Target, a serine/threonine protein kinase from Negativicutes: MDWWQILLAGVPSLFSGILLYEWEQQRKRIKEQENEKEVRNEALVKGVQALLRDRLITGMETCLDKGYAPINTVEIMGSMYAAYCNLGGNGIVSGIYQRFVSLPHHKLPEDS

Starting design, a 64-residue minibinder: SMAELVHYFIQNLDEVSIESLREALAFVEIPLDAGYDDPELTELAEALQAEIERQEREQEEENQ

Here is the predicted structure of the unmutated complex.
Amino acid sequence: MDWWQILLAGVPSLFSGILLYEWEQQRKRIKEQENEKEVRNEALVKGVQALLRDRLITGMETCLDKGYAPINTVEIMGSMYAAYCNLGGNGIVSGIYQRFVSLPHHKLPEDS
Amino acid sequence: SMAELVHYFIQNLDEVSIESLREALAFVEIPLDAGYDDPELTELAEALQAEIERQEREQEEENQ
């Protein structure tokens, strides 16, 4: 039996298997690329939500540290907080907000 | 740092769908529309708007 006859009998089978394997790998790669696109889209939106939450917390905590919040600041933070809640914001921010809105609107005189 | 995060987003906006760009812009516009003066959010909003407009032009050219 000639060696080239053995190769010719096996080449169509190997070739079909190689093509099927490559086609399956390409399908997996396309599906992974679509999943990666969805992850990137979600990462942007969630990242922007995190930026908004950071600005809310920082802005309100600054006023809590001072002990007062001017009425204009209260209006700005209130608008941001309402929108954050409408977009599914968490309860940690609501606790800070309740303390923030209880602040006086002017700096209080110091005791000494 | 927050500035580094904003610049990271800006560098990668062309890999994001227009629907997600619009959603992100809506979030960023909330504090800006309320009068919160934040240069990093302003920069991000401008970059988001520019990329949305770029993708809209590309889509419009494909429809002609």

The site lies on the target's helices. Target L44, V48, L51 and M80 offer a hydrophobic surface, flanked by the polar target residues R40, N41, R55 and N86. All structures and binding outcomes here are computed, and none has been measured.

Problem 1. What does V16->L, in the loop after the binder's first helix, do to binding?

Solution. The variant is predicted to bind worse than the start. Valine rests against target N41 and L44, whereas the leucine variant cannot be placed reliably on the target. Leucine is larger and branches farther from the backbone, a shape that may fit poorly here.

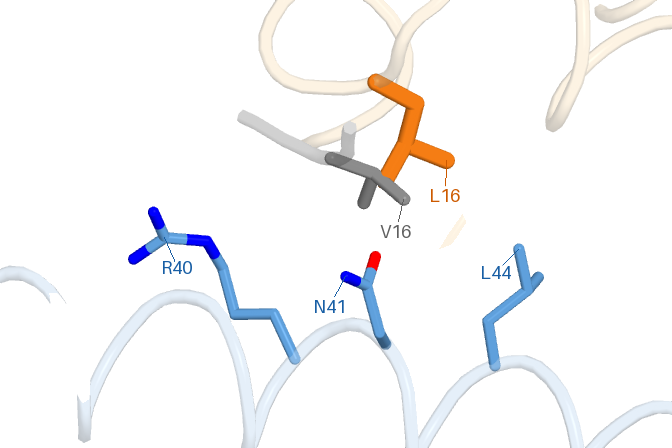
V16->L beside target R40, N41 and L44, with the old side chain gray, the new one orange and target residues blue. Dashes in these pictures mark polar contacts in a single prediction; only those that persist from model to model count as bonds in the text.

Problem 2. How does V28->L, in the binder's second helix, compare with the start?

Solution. It is predicted to bind better and is carried forward. Both side chains touch target V48, but binder F9 now reaches target A43 and binder L41 meets target L51. The longer side chain may help the neighbouring helices settle onto the hydrophobic surface.

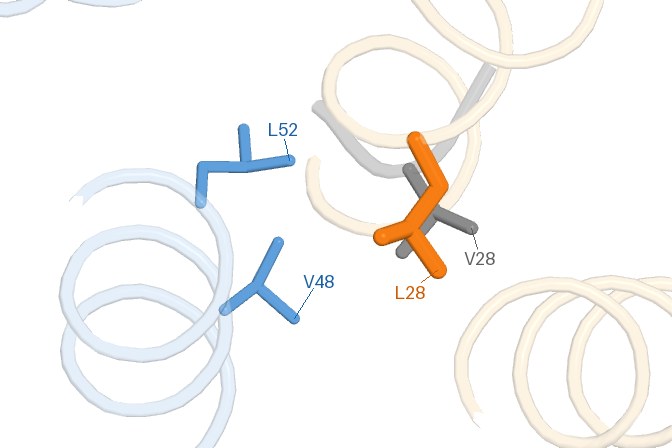
V28->L with target V48 and L52.

Problem 3. With binder L28 in place, what follows from the loop mutation V16->F?

Solution. This design is predicted to bind worse than the best design so far. The binder adopts another pose, with position 16 against target L51, D54 and R55 instead of N41 and L44. The ring is probably too bulky for the space valine occupies, and valine stays.

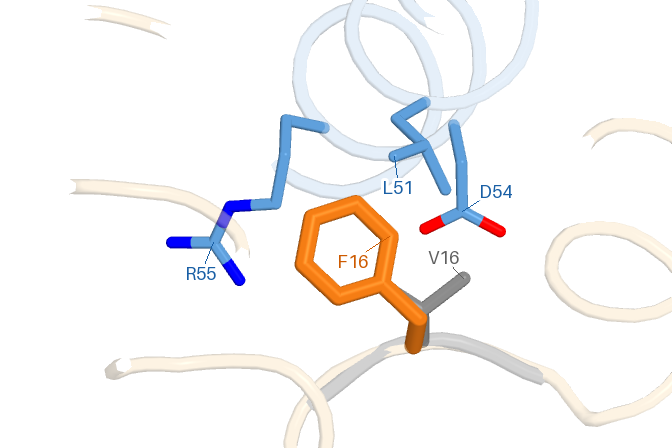
V16->F near target L51, D54 and R55, with the old binder laid onto the new pose.

Problem 4. What is the effect of reversing a charge in the binder's first helix with E15->K?

Solution. Predicted binding is about the same, so glutamate remains. Lysine gives up the salt bridge to target R40, yet still lies against that residue and gains a hydrogen bond to it through the backbone. This salt bridge seems dispensable.

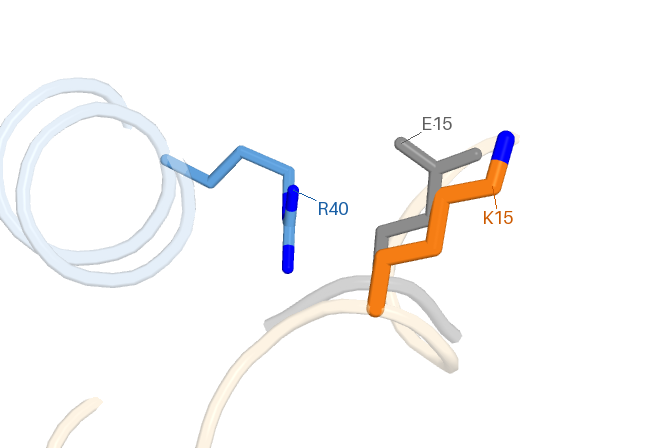
E15->K next to target R40.

Problem 5. How does the binder respond to A24->Y in its second helix?

Solution. It is predicted to bind far worse, and the mutation is dropped. Alanine's methyl group sits against target L44; with tyrosine, no dependable pose emerges. A large, rigid ring probably keeps the helices from approaching closely.

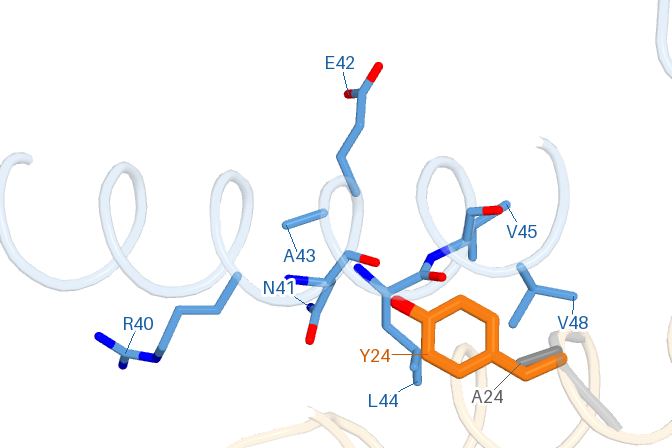
A24->Y laid onto the earlier design's pose, among target residues including N41, L44, V45 and V48.

Problem 6. What happens with S17->K, in the binder's first loop?

Solution. Lysine makes predicted binding worse, so serine stays. The backbone hydrogen bond to target N41 survives, but the one from serine's side chain gives way to simple contact. A short hydroxyl appears better placed to pair with that amide than a long, flexible amine.

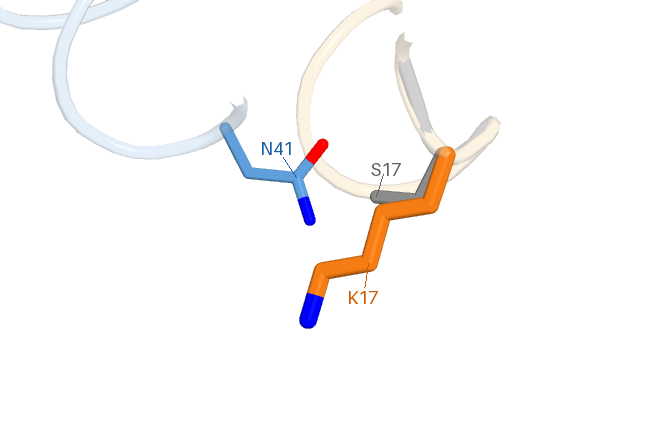
S17->K at target N41, with the old binder laid onto the new pose.

Problem 7. D38->W alters the loop before the binder's third helix. How does it fare?

Solution. The result is predicted to bind far worse and is set aside. Aspartate lies against target R55 and forms a salt bridge with it, while the tryptophan variant has no trustworthy pose. Lost charge, added bulk or a disturbed loop could each contribute.

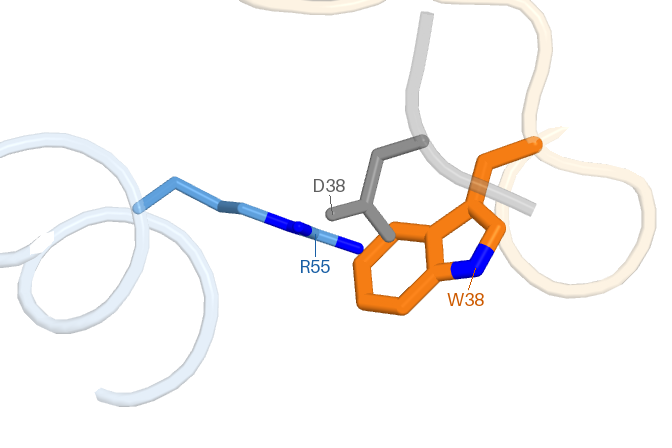
D38->W beside target R55.

Problem 8. Does S20->V, in the binder's second helix, change anything?

Solution. Yes, this variant is predicted to bind better and becomes the best design so far. Valine touches target N41 as serine does, and binder Y8 gains a hydrogen bond to target R40. A compact nonpolar group may fill this space more snugly.

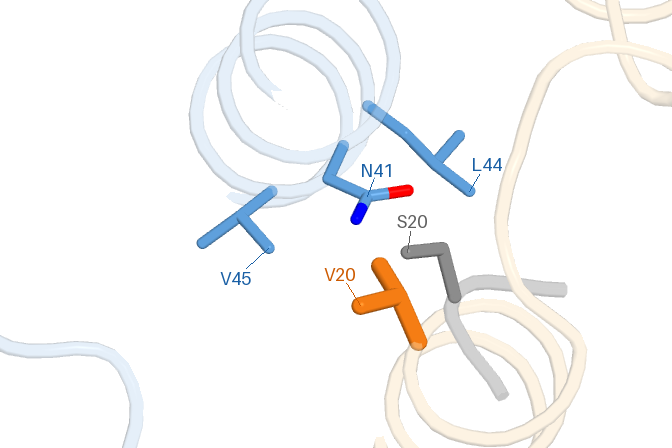
S20->V with target N41, L44 and V45.

Problem 9. What does Y8->Q do in the binder's first helix?

Solution. It leaves predicted binding essentially unchanged, and tyrosine is retained. The hydrogen bond to target R40 disappears, and glutamine finds no lasting partner on the target. That bond is therefore unlikely to explain the gain in trial 8.

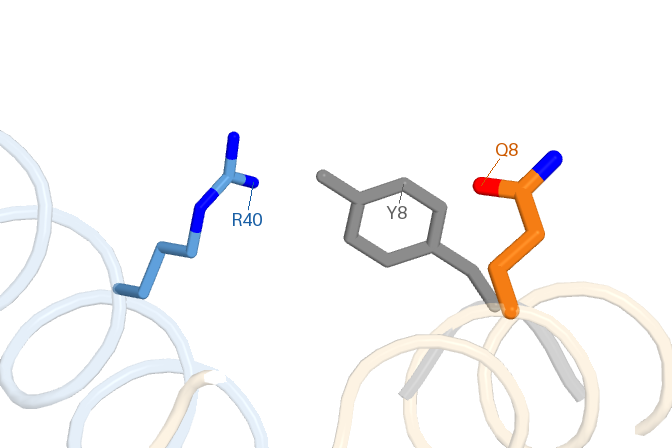
Y8->Q and target R40.

Problem 10. How does L41->M, in the binder's third helix, turn out?

Solution. With methionine the design is predicted to bind better, so the mutation is kept. Either residue contacts target L51, leaving the gain unexplained by contacts alone. Methionine's flexible, unbranched chain may adapt more closely to that leucine.

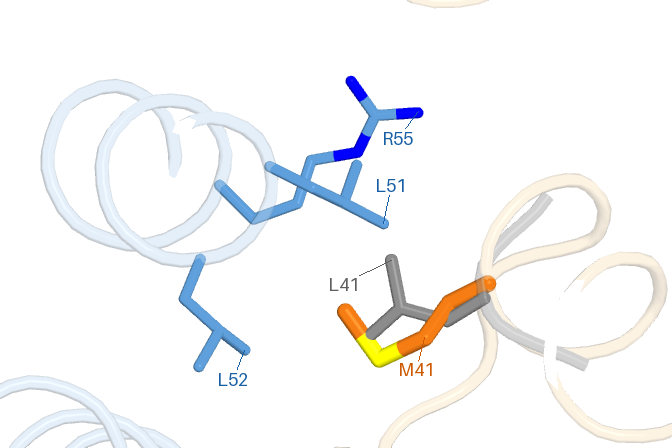
L41->M near target L51, L52 and R55.

Problem 11. What comes of removing a ring from the binder's first helix with F9->I?

Solution. The two designs are predicted to bind about equally, and phenylalanine stays. Its ring covers target A43, L44 and G47, while isoleucine reaches only G47. New contacts from binder M2 to target R55 and from binder L48 to target L44 may compensate.

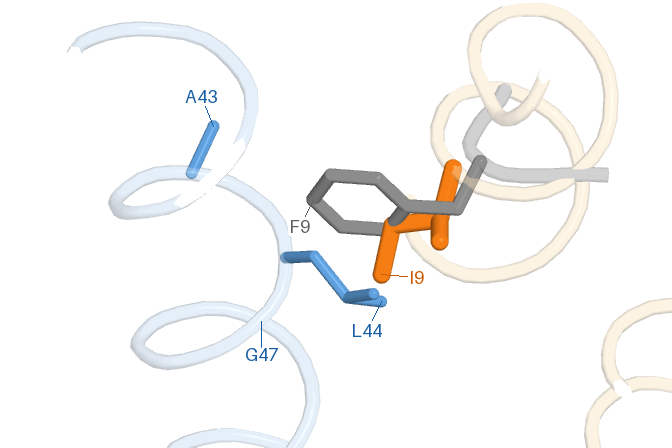
F9->I with target A43, L44 and G47.

Problem 12. A24->E adds a charge to the binder's second helix. What is the outcome?

Solution. Predicted binding holds about level, and alanine is kept. Glutamate maintains the contact with target L44 and extends to target V45 and V48. Unlike tyrosine, it can presumably bend to fit, although placing charge near hydrophobic residues may cancel the benefit of extra contact.

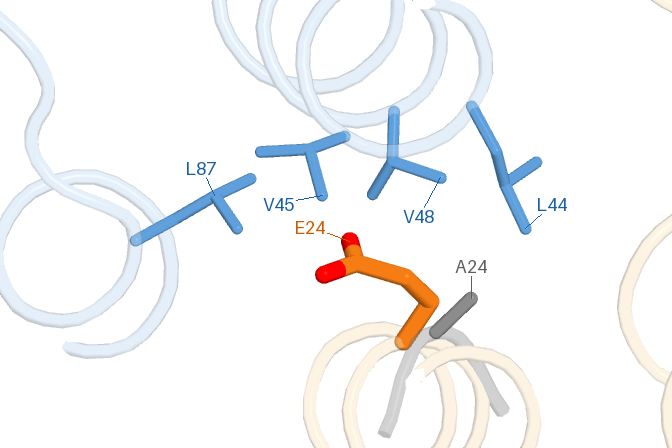
A24->E among target L44, V45, V48 and L87.

Problem 13. How does V16->I, in the binder's first loop, compare with the best design so far?

Solution. It is predicted to bind about as well and is not adopted. Isoleucine preserves valine's contacts with target R40, N41 and L44, and binder E15 gains a backbone hydrogen bond to target R40. Valine and isoleucine both branch at the beta carbon, unlike leucine, suggesting that shape matters here.

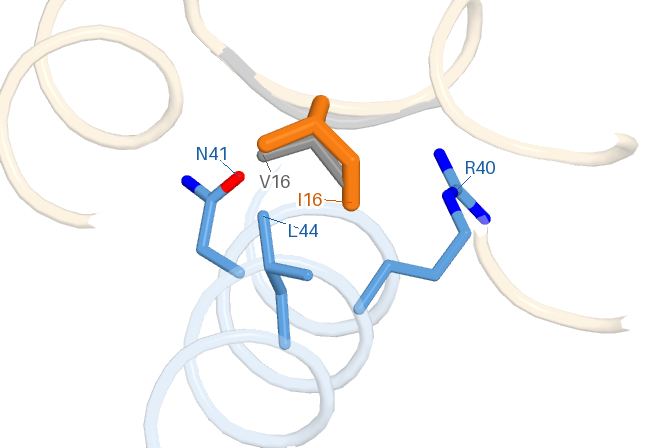
V16->I beside target R40, N41 and L44.

Problem 14. What results from T42->I in the binder's third helix?

Solution. This variant is predicted to bind far worse, so threonine remains. Neither residue touches the target consistently, and the added contact between binder M2 and target R55 does not account for the loss. An indirect effect on the binder's fold is possible.

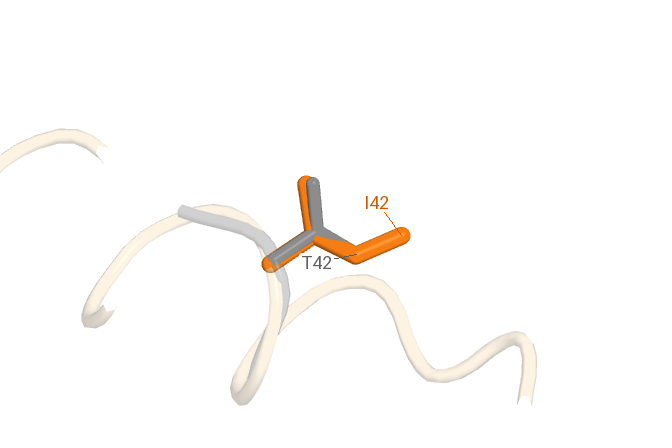
T42->I, with no target residue near enough to be drawn.

Problem 15. How does L13->Y in the binder's first helix affect the design?

Solution. Predicted binding becomes far worse, and leucine is retained. Leucine leans on target L44, whereas tyrosine makes no persistent contact with the target. Binder L48 now reaches target L44, apparently a poor substitute. The polar-tipped ring probably cannot fit where leucine does.

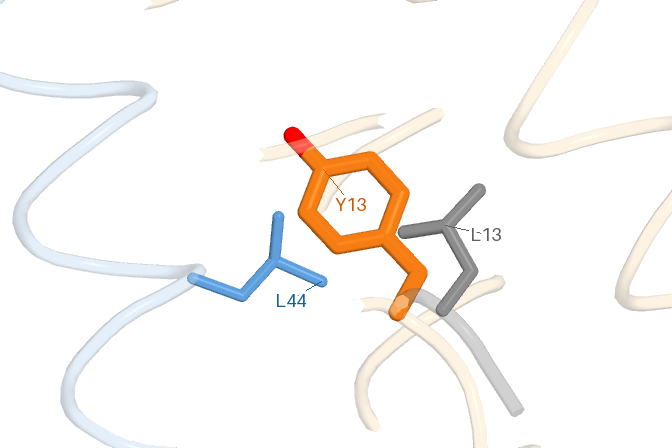
L13->Y near target L44.

Problem 16. What does the polar mutation V16->Q do in the binder's first loop?

Solution. The design is predicted to bind worse, and valine stays. Glutamine touches target L44 and hydrogen-bonds to the backbone of target R40, but no longer contacts target N41. Binder S17 also loses its hydrogen bonds to that asparagine, suggesting that the longer side chain displaces the loop.

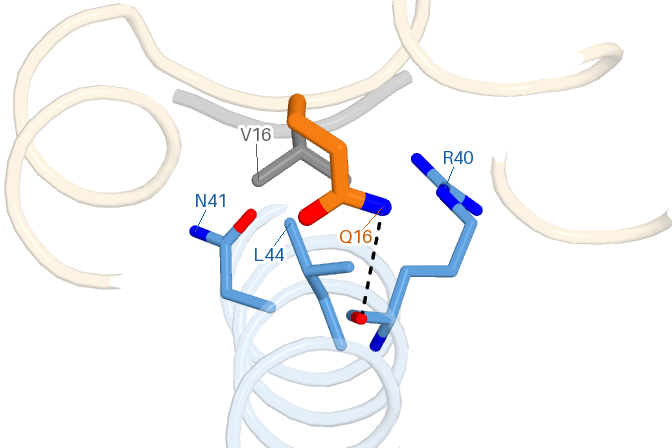
V16->Q with target R40, N41 and L44.

Problem 17. Where does V20->L, in the binder's second helix, leave the design?

Solution. It is predicted to bind far worse, so valine is kept. Valine nestles against target N41, but leucine yields no convincing placement of the binder. Together with trial 8, this suggests room for a little more than serine, though not for leucine's reach.

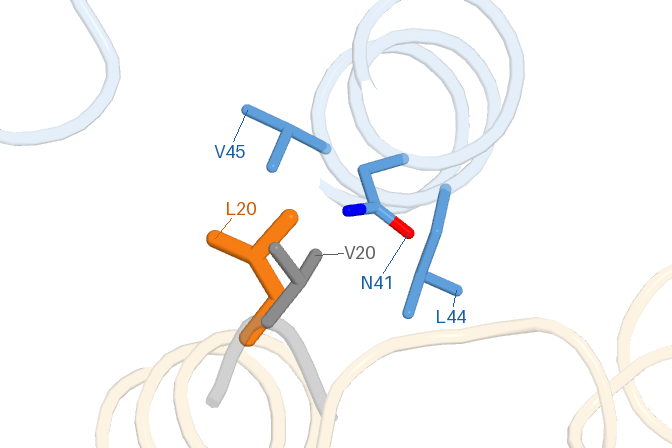
V20->L near target N41, L44 and V45.

Problem 18. What is the effect of F27->N in the binder's second helix?

Solution. The asparagine variant is predicted to bind better and is adopted. Phenylalanine contacts target A83, N86 and L87. Asparagine still touches target A83 and L87 while forming a hydrogen bond to target N86, and binder E23 gains contact with target L87. A small amide seems to suit this partly polar edge.

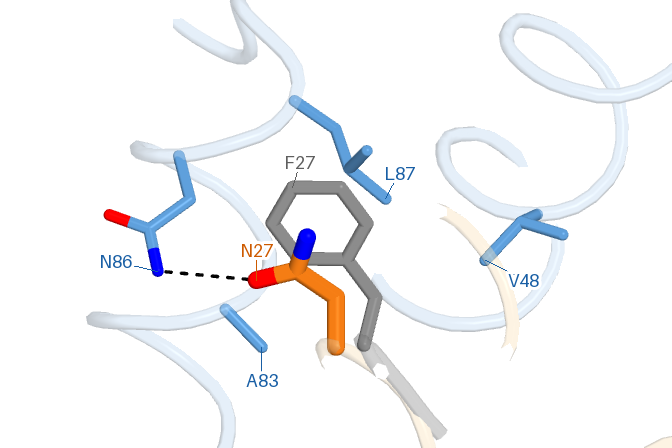
F27->N with target V48, A83, N86 and L87.

The best design overall carries S20->V + F27->N + V28->L + L41->M. It is predicted to bind far better than the start, with a confidently modelled interface.

Final sequence: SMAELVHYFIQNLDEVSIEVLREALANLEIPLDAGYDDPEMTELAEALQAEIERQEREQEEENQ

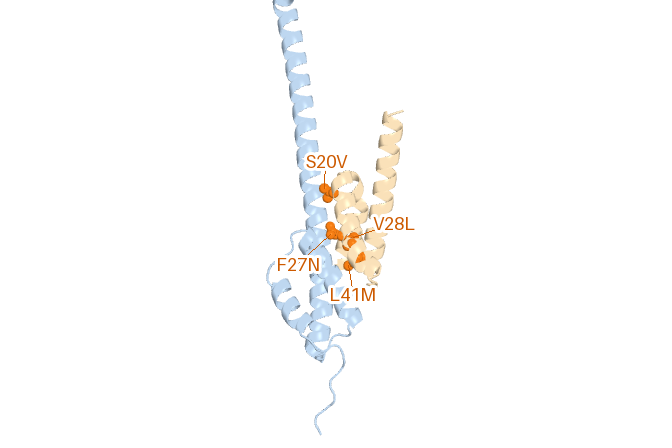
The final complex, with the target pale blue, the binder pale orange and side chains that differ from the start as orange spheres.

The predictions favor well-fitted hydrophobic side chains along the target's nonpolar strip: binder L13 on target L44, binder L28 on target V48 and binder M41 on target L51. Around target N41, they favor valine or isoleucine at binder position 16, serine at 17 and valine at 20. At the edges they favor matched polar partners, with binder N27 facing target N86 and binder D38 facing target R55.

Binder positions 8, 9 and 15 tolerate the mutations tried, and position 24 accepts alanine or glutamate. The predictions argue against large rings at binder positions 13, 16, 24 and 38, leucine at 16 or 20, glutamine at 16 and lysine at 17. They also favor threonine over isoleucine at binder position 42, even though it has no lasting contact with the target.